Client: What is the starting design, and how does it sit?

Consultant: It is an 84-residue minibinder against the Obg domain of GTPase Obg from Mycolicibacterium paratuberculosis. Every structure and effect on binding here is computed, not measured.

Client: The target sequence is: PRFVDRVVIHARAGSGGNGCASVHREKFKPLGGPDGGNGGRGGSIVFVVDPQVHTLLDFHFHPHISAPSGKQGMGNNRDGAAGADLEVKVPDGTVVLDENGRLLADLVGAGTRFEAAAGGRGGLGNAALASRARKAPGFALLGEPGETRELTLELKTV

The starting binder is: QRLIYRKGDPNFPLTNPGGEPEPGQVILNLPVEYMTLEEVVEYGIERVENVLDAMDEDDDEEIRERLELALEKLEEQLEEVRRQ

A model of the two together, with the target as the first chain:
């Protein structure tokens, strides 16, 4: 029987930032209207095969990984910045299983990529919700949470 | 007993009380200085419905889907509030 290096990790993708519900404020001229921008999307967690990485050892010491969230939308139609994706290097031949032991990916070949957890959608600002018929929605949508995954990584060793 | 929400600056998320963030949650610009939770939820429903009613087949389907979910969650919250 072969040895199998196996580790359970907890991946948390970033959440989307909230949409902004701001309204342009003018003393004498209601020229503007809703000007809240969208929130940015959350960062995803992406496994990338790196031939220079030979073990799962770092995961044994650091089993919790997370990507940054997107930023909140702002007034003056400014969208929030997206959260950066977190690229996590894995050995060639790493197998990814879900919490039920089902195969999600068999990562073979340098540079092979696998999105392990998707970042959440950014919220919608009130500017995105406005229309000619409804110029002042009065609300915005919150950003959505990113995926949270429990994953098993396996690598056959000698 | 009664939660009072003030008109103005706060981003008071109108969500399930104590719940974790979920798709369909909204942030409201409240129209008056003081509102009870029931009044806030009813206002939220009205605002979301107004946007949905103004949409047609040419509008973004993703936005419609997200708003329909928001409405569903607000209506659930209204039932919960009125049960108390």

Consultant: The binder's third strand pairs, backbone to backbone, with target Gly138, Ala140 and Leu142. Its helices cover target Leu124, Leu129, Phe139 and Leu141, while binder Glu62 and Arg66 form salt bridges with target Arg121 and Glu144, respectively.

Client: What does P13E do? Binder Pro13, in the second strand, has no steady target contact.

Consultant: It is expected to hurt. The glutamate finds no partner either, so contacts don't explain the drop.

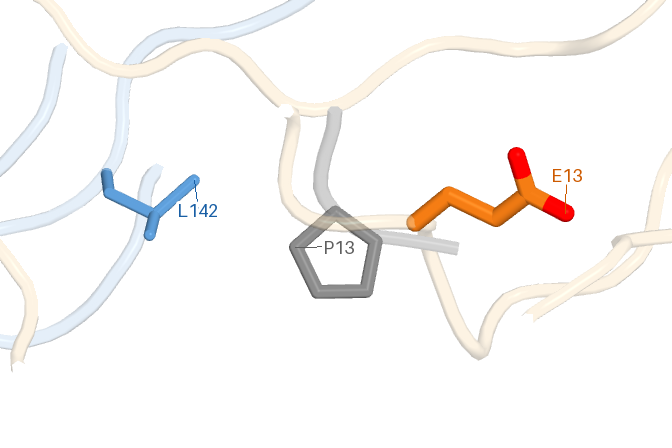
P13E near target Leu142, with old side chains gray, new ones orange and target residues blue. In every panel, a dashed line is a polar contact in that particular model; some don't hold up in repeat predictions, and the text doesn't count them.

Client: And N11I with L28V? Binder Asn11 makes no lasting contact, and Leu28 grazes target Gly138 and Phe139.

Consultant: Predicted affinity falls. Contacts are essentially unchanged, leaving the cause unclear.

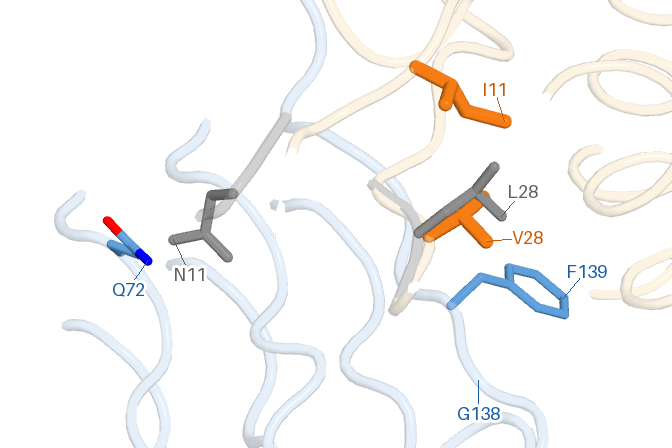
L28V and N11I, with target Gln72, Gly138 and Phe139.

Client: What about L67I and A70G, in the second helix? Binder Leu67 rests against target Leu129, Phe139 and Leu141, and Ala70 brushes Leu141.

Consultant: This mutant is predicted to be strongly deleterious, and it has no reliable pose. Isoleucine may fit the hydrophobic patch poorly, or glycine may loosen the helix.

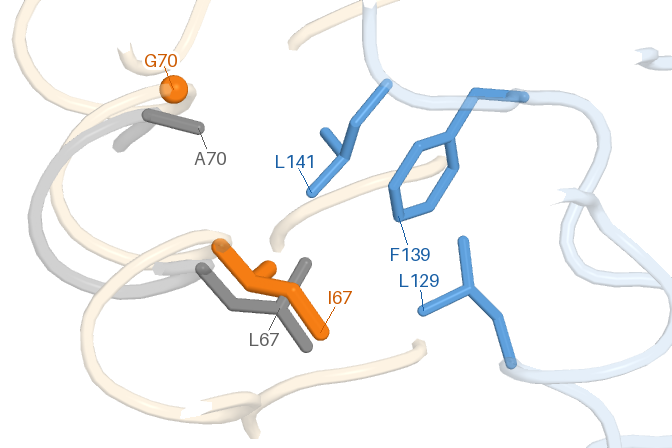
L67I and A70G, with target Leu129, Phe139 and Leu141.

Client: How does P21R fare? That loop proline only skims target Pro145.

Consultant: It is predicted to improve binding and becomes the template for further swaps. Binder Arg21 hydrogen-bonds to target Asn18, and binder Pro23 gains contact with target Pro145. Arginine's reach and polar tip probably suit this spot.

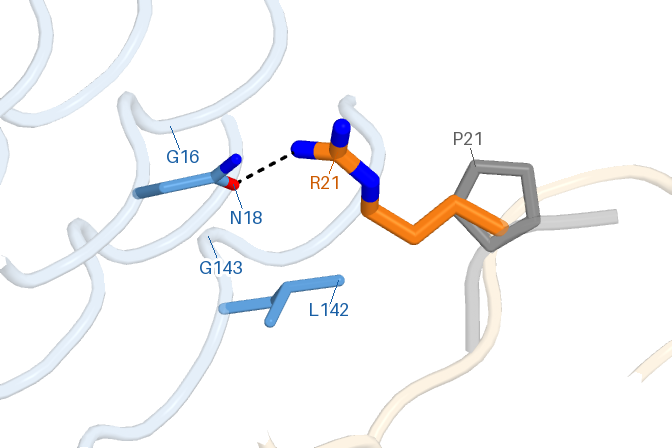
P21R, with target Gly16, Asn18, Leu142 and Gly143.

Client: Suppose R21G comes with E65Q? Binder Arg21 holds that bond to target Asn18, while Glu65 has no steady partner.

Consultant: The pair is expected to hurt. Glycine only brushes target Leu142 through Pro145, and Gln65 stays unengaged. The missing hydrogen bond may outweigh gains elsewhere, including a salt bridge from binder Glu20 to target Arg12.

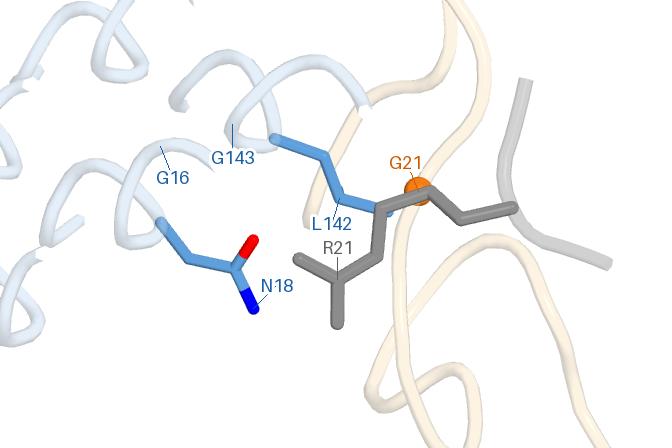
R21G, with target Gly16, Asn18, Leu142 and Gly143.

Client: And R21L, replacing the same partner of target Asn18?

Consultant: Predicted affinity falls. Leucine leans on target Pro145 but offers no side-chain hydrogen bond, suggesting that bulk alone is insufficient.

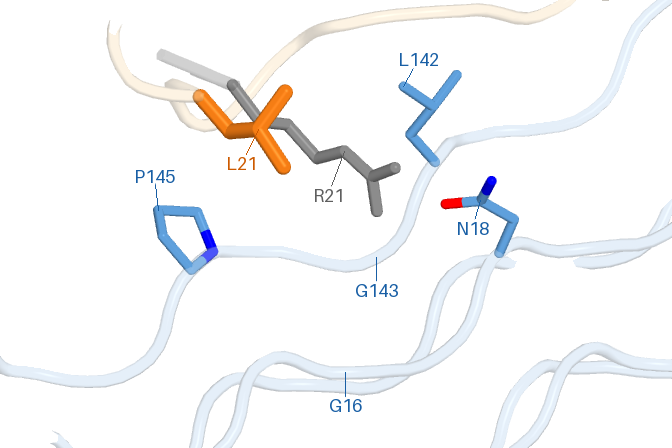
R21L, with target Gly16, Asn18, Leu142, Gly143 and Pro145.

Client: What of I63R with E65K? Binder Ile63 lies against target Leu124, and Glu65 has no regular contact.

Consultant: They are predicted to impair binding severely. Arg63 touches target Leu124 and Leu129, Lys65 finds no partner, and binder Leu67 leaves target Leu141. Placing charge among leucines may be costly, though neither swap is isolated.

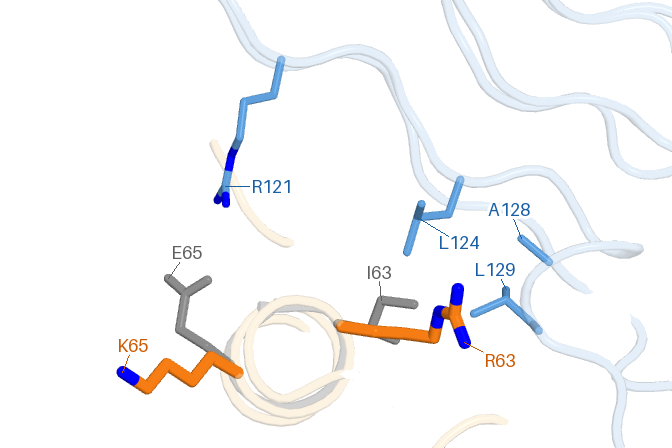
I63R and E65K, with target Arg121, Leu124, Ala128 and Leu129.

Client: How about K7N and A54D? Binder Lys7 is a loop residue without steady contact, and Ala54, in the first helix, touches target Arg134.

Consultant: Together they are expected to help, and both enter the template. Asp54 forms a salt bridge with target Arg134, while Asn7 stays unengaged and binder Leu67 loses target Leu141. Charge pairing is a plausible reason, but the credit cannot be divided.

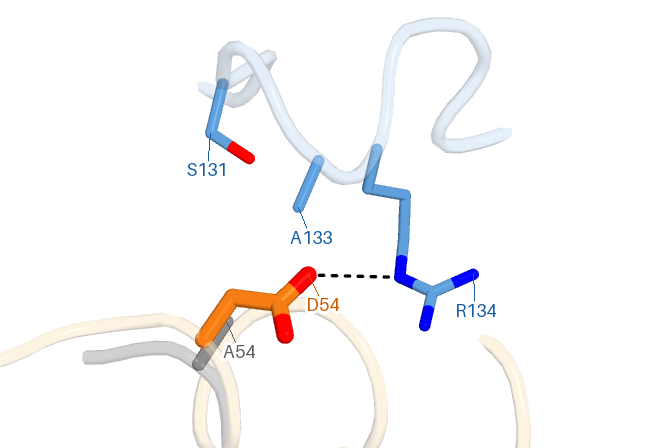
A54D, with target Ser131, Ala133 and Arg134.

Client: What happens with N11W, R21F, L28N and N50Q? Binder Asn11 and Arg21 now touch target Leu142, and Arg21 bonds to Asn18. Binder Leu28 grazes target Gly138 and Phe139, and Asn50 meets Arg134.

Consultant: Predicted affinity falls sharply. The binder shifts, none of the new residues holds a contact, and backbone bonds to target Ala140 and Leu142 disappear. Disrupted strand pairing probably matters, whichever swap causes it.

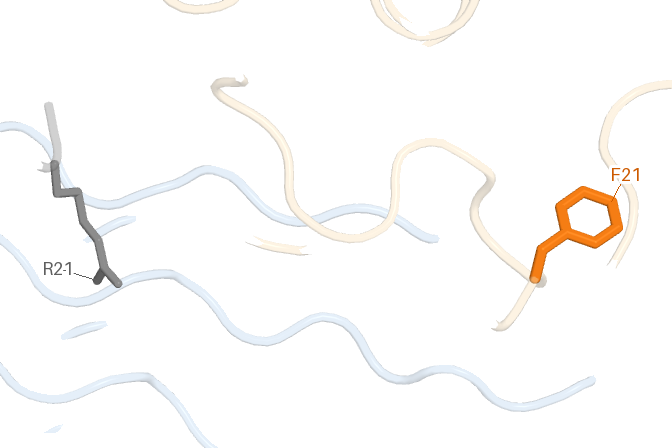
R21F, with the old binder laid onto the new pose and no target residue near enough to draw.

Client: And N29M? Binder Asn29, in the third strand, hydrogen-bonds to the backbones of target Ala21 and Gly138.

Consultant: It is predicted to be deleterious. Methionine keeps the Gly138 backbone bond and contacts target Ala21 and Val23, but gives up the Ala21 bond. Binder Asn11 and Arg21 also leave target Leu142. In this setting, the new contacts apparently don't compensate.

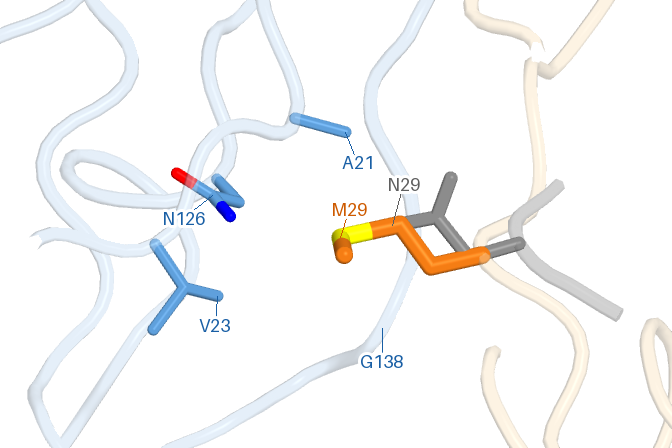
N29M, with target Ala21, Val23, Asn126 and Gly138.

Client: What about P13E, I27K, N29M and R47Q together? Binder Pro13 is unengaged, and Asn29 has those two bonds. Binder Ile27 touches target Asn18 and Leu142 and pairs with Ala140. Binder Arg47 lies on target Phe139, near the like-charged Arg134.

Consultant: Predicted affinity rises, and the template takes all four. Glu13 hydrogen-bonds to target Asn18 and touches Leu142. Lys27 keeps the strand pairing and bonds to target Gly19's backbone, while Met29 covers target Ala21 through Val23. Gln47 bonds to target Gly138's backbone and presumably relieves repulsion. P13E and N29M were each unfavorable alone, so their value may depend on their neighbors, or the other swaps may outweigh them.

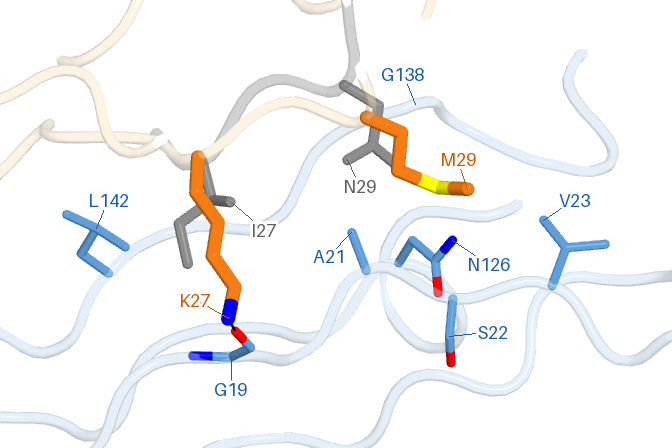
I27K and N29M, with target Gly19, Ala21, Ser22, Val23, Asn126, Gly138 and Leu142.

Client: What if R21P and M29N restore the original residues? Binder Arg21 now bonds to target Asn18 and Gly143 and touches Leu142 and Pro145. Binder Met29 covers target Ala21 through Val23 and pairs with Gly138.

Consultant: That is expected to hurt. Asn29 regains its bond to target Ala21, but Pro21 merely skims target Pro145. Losing arginine's bonds is a likely cause, consistent with the earlier swaps there.

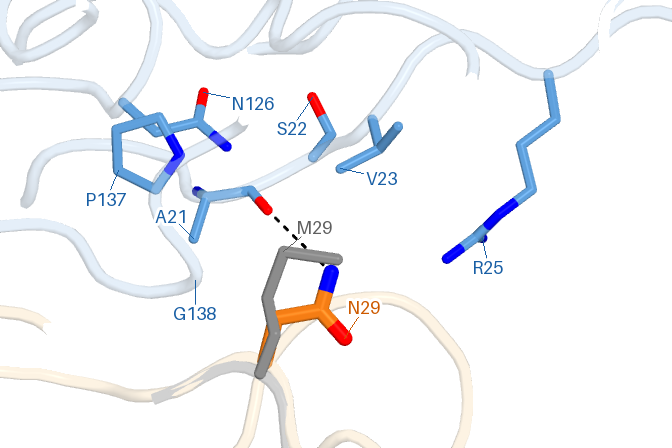
M29N, with target Ala21, Ser22, Val23, Arg25, Asn126, Pro137 and Gly138.

Client: And P23L, K27G, V51Y and I63A? Binder Pro23 sits on target Glu144 and Pro145, and Lys27 engages Gly19, Cys20, Ala140 and Leu142. Binder Val51 touches target Pro137 and Phe139, and Ile63 touches Leu124.

Consultant: This mutant is predicted to impair binding greatly. The pose moves, Leu23 disengages, Gly27 keeps only its backbone bond, and Ala63 hardly reaches target Leu124. Tyr51 adds contacts with target Leu129 and Arg134, but both bonds to target Asn18 vanish. The combined losses probably dominate.

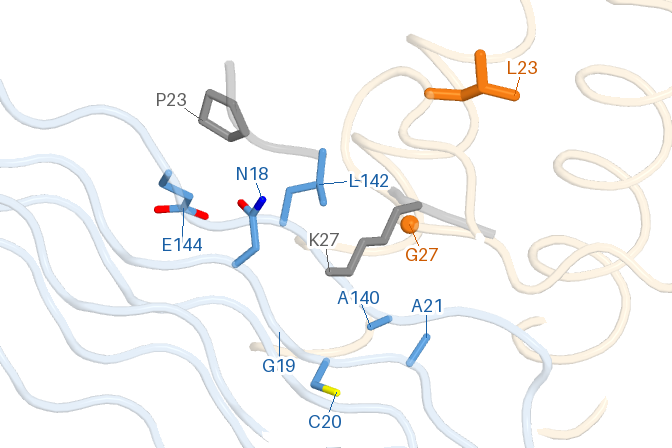
K27G and P23L, with target Asn18, Gly19, Cys20, Ala21, Ala140, Leu142 and Glu144.

Client: What does E65W do? Binder Glu65 still lacks a steady partner.

Consultant: It is predicted to be neutral, and the template stays. Tryptophan makes no lasting contact either, so the position seems to lie outside the interface.

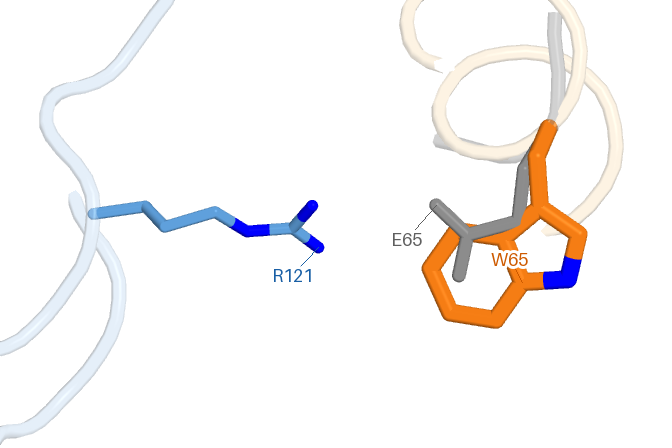
E65W, with target Arg121.

Client: How about E13L with L28S? Binder Glu13 bonds to target Asn18 and touches Leu142, while Leu28 brushes target Gly138 and Phe139.

Consultant: A large fall in affinity is predicted. Leu13 keeps only target Leu142, Ser28 disengages, and the binder shifts, with its Arg21 losing target Asn18, Leu142 and Gly143. The polar network may depend on Glu13, or Leu28 may support the binder's fold.

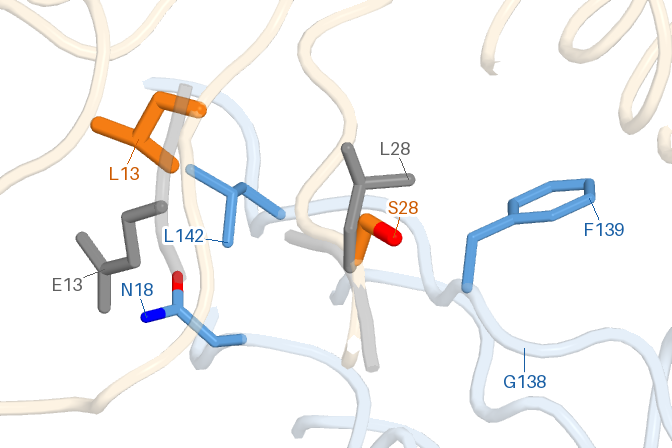
E13L and L28S, with target Asn18, Gly138, Phe139 and Leu142.

Client: Which design is best overall?

Consultant: The template carrying K7N, P13E, P21R, I27K, N29M, R47Q and A54D. It is predicted to bind far better than the start, with a confidently modelled interface.

Its sequence is: QRLIYRNGDPNFELTNPGGEREPGQVKLMLPVEYMTLEEVVEYGIEQVENVLDDMDEDDDEEIRERLELALEKLEEQLEEVRRQ

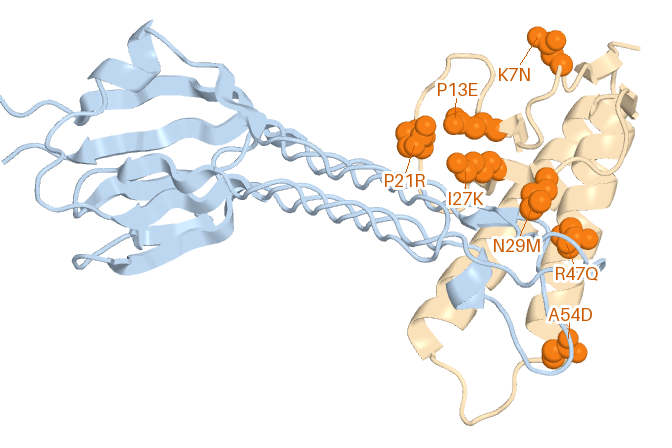
The final complex, with the target pale blue, the binder pale orange and side chains differing from the start as orange spheres.

Client: What does this target want from a binder?

Consultant: The predictions favor a strand whose positions 25, 27 and 29 pair with target Leu142, Ala140 and Gly138. Arginine at binder position 21, bonding to target Asn18, is the best-supported swap. Glu13, Lys27, Met29 and Gln47 are favored as a set. Asp54 is less certain, since its salt bridge is absent from the final model.

On the helices, the favored designs keep hydrophobic Val48, Val51, Ile63 and Leu67 against the target patch around Leu124 and Phe139, with binder Glu62 and Arg66 meeting opposite charges. The predictions discourage proline, glycine or hydrophobic residues at binder position 21. More tentatively, since those swaps came in groups, they argue against charging or shrinking Ile63 and replacing Leu28 or Leu67.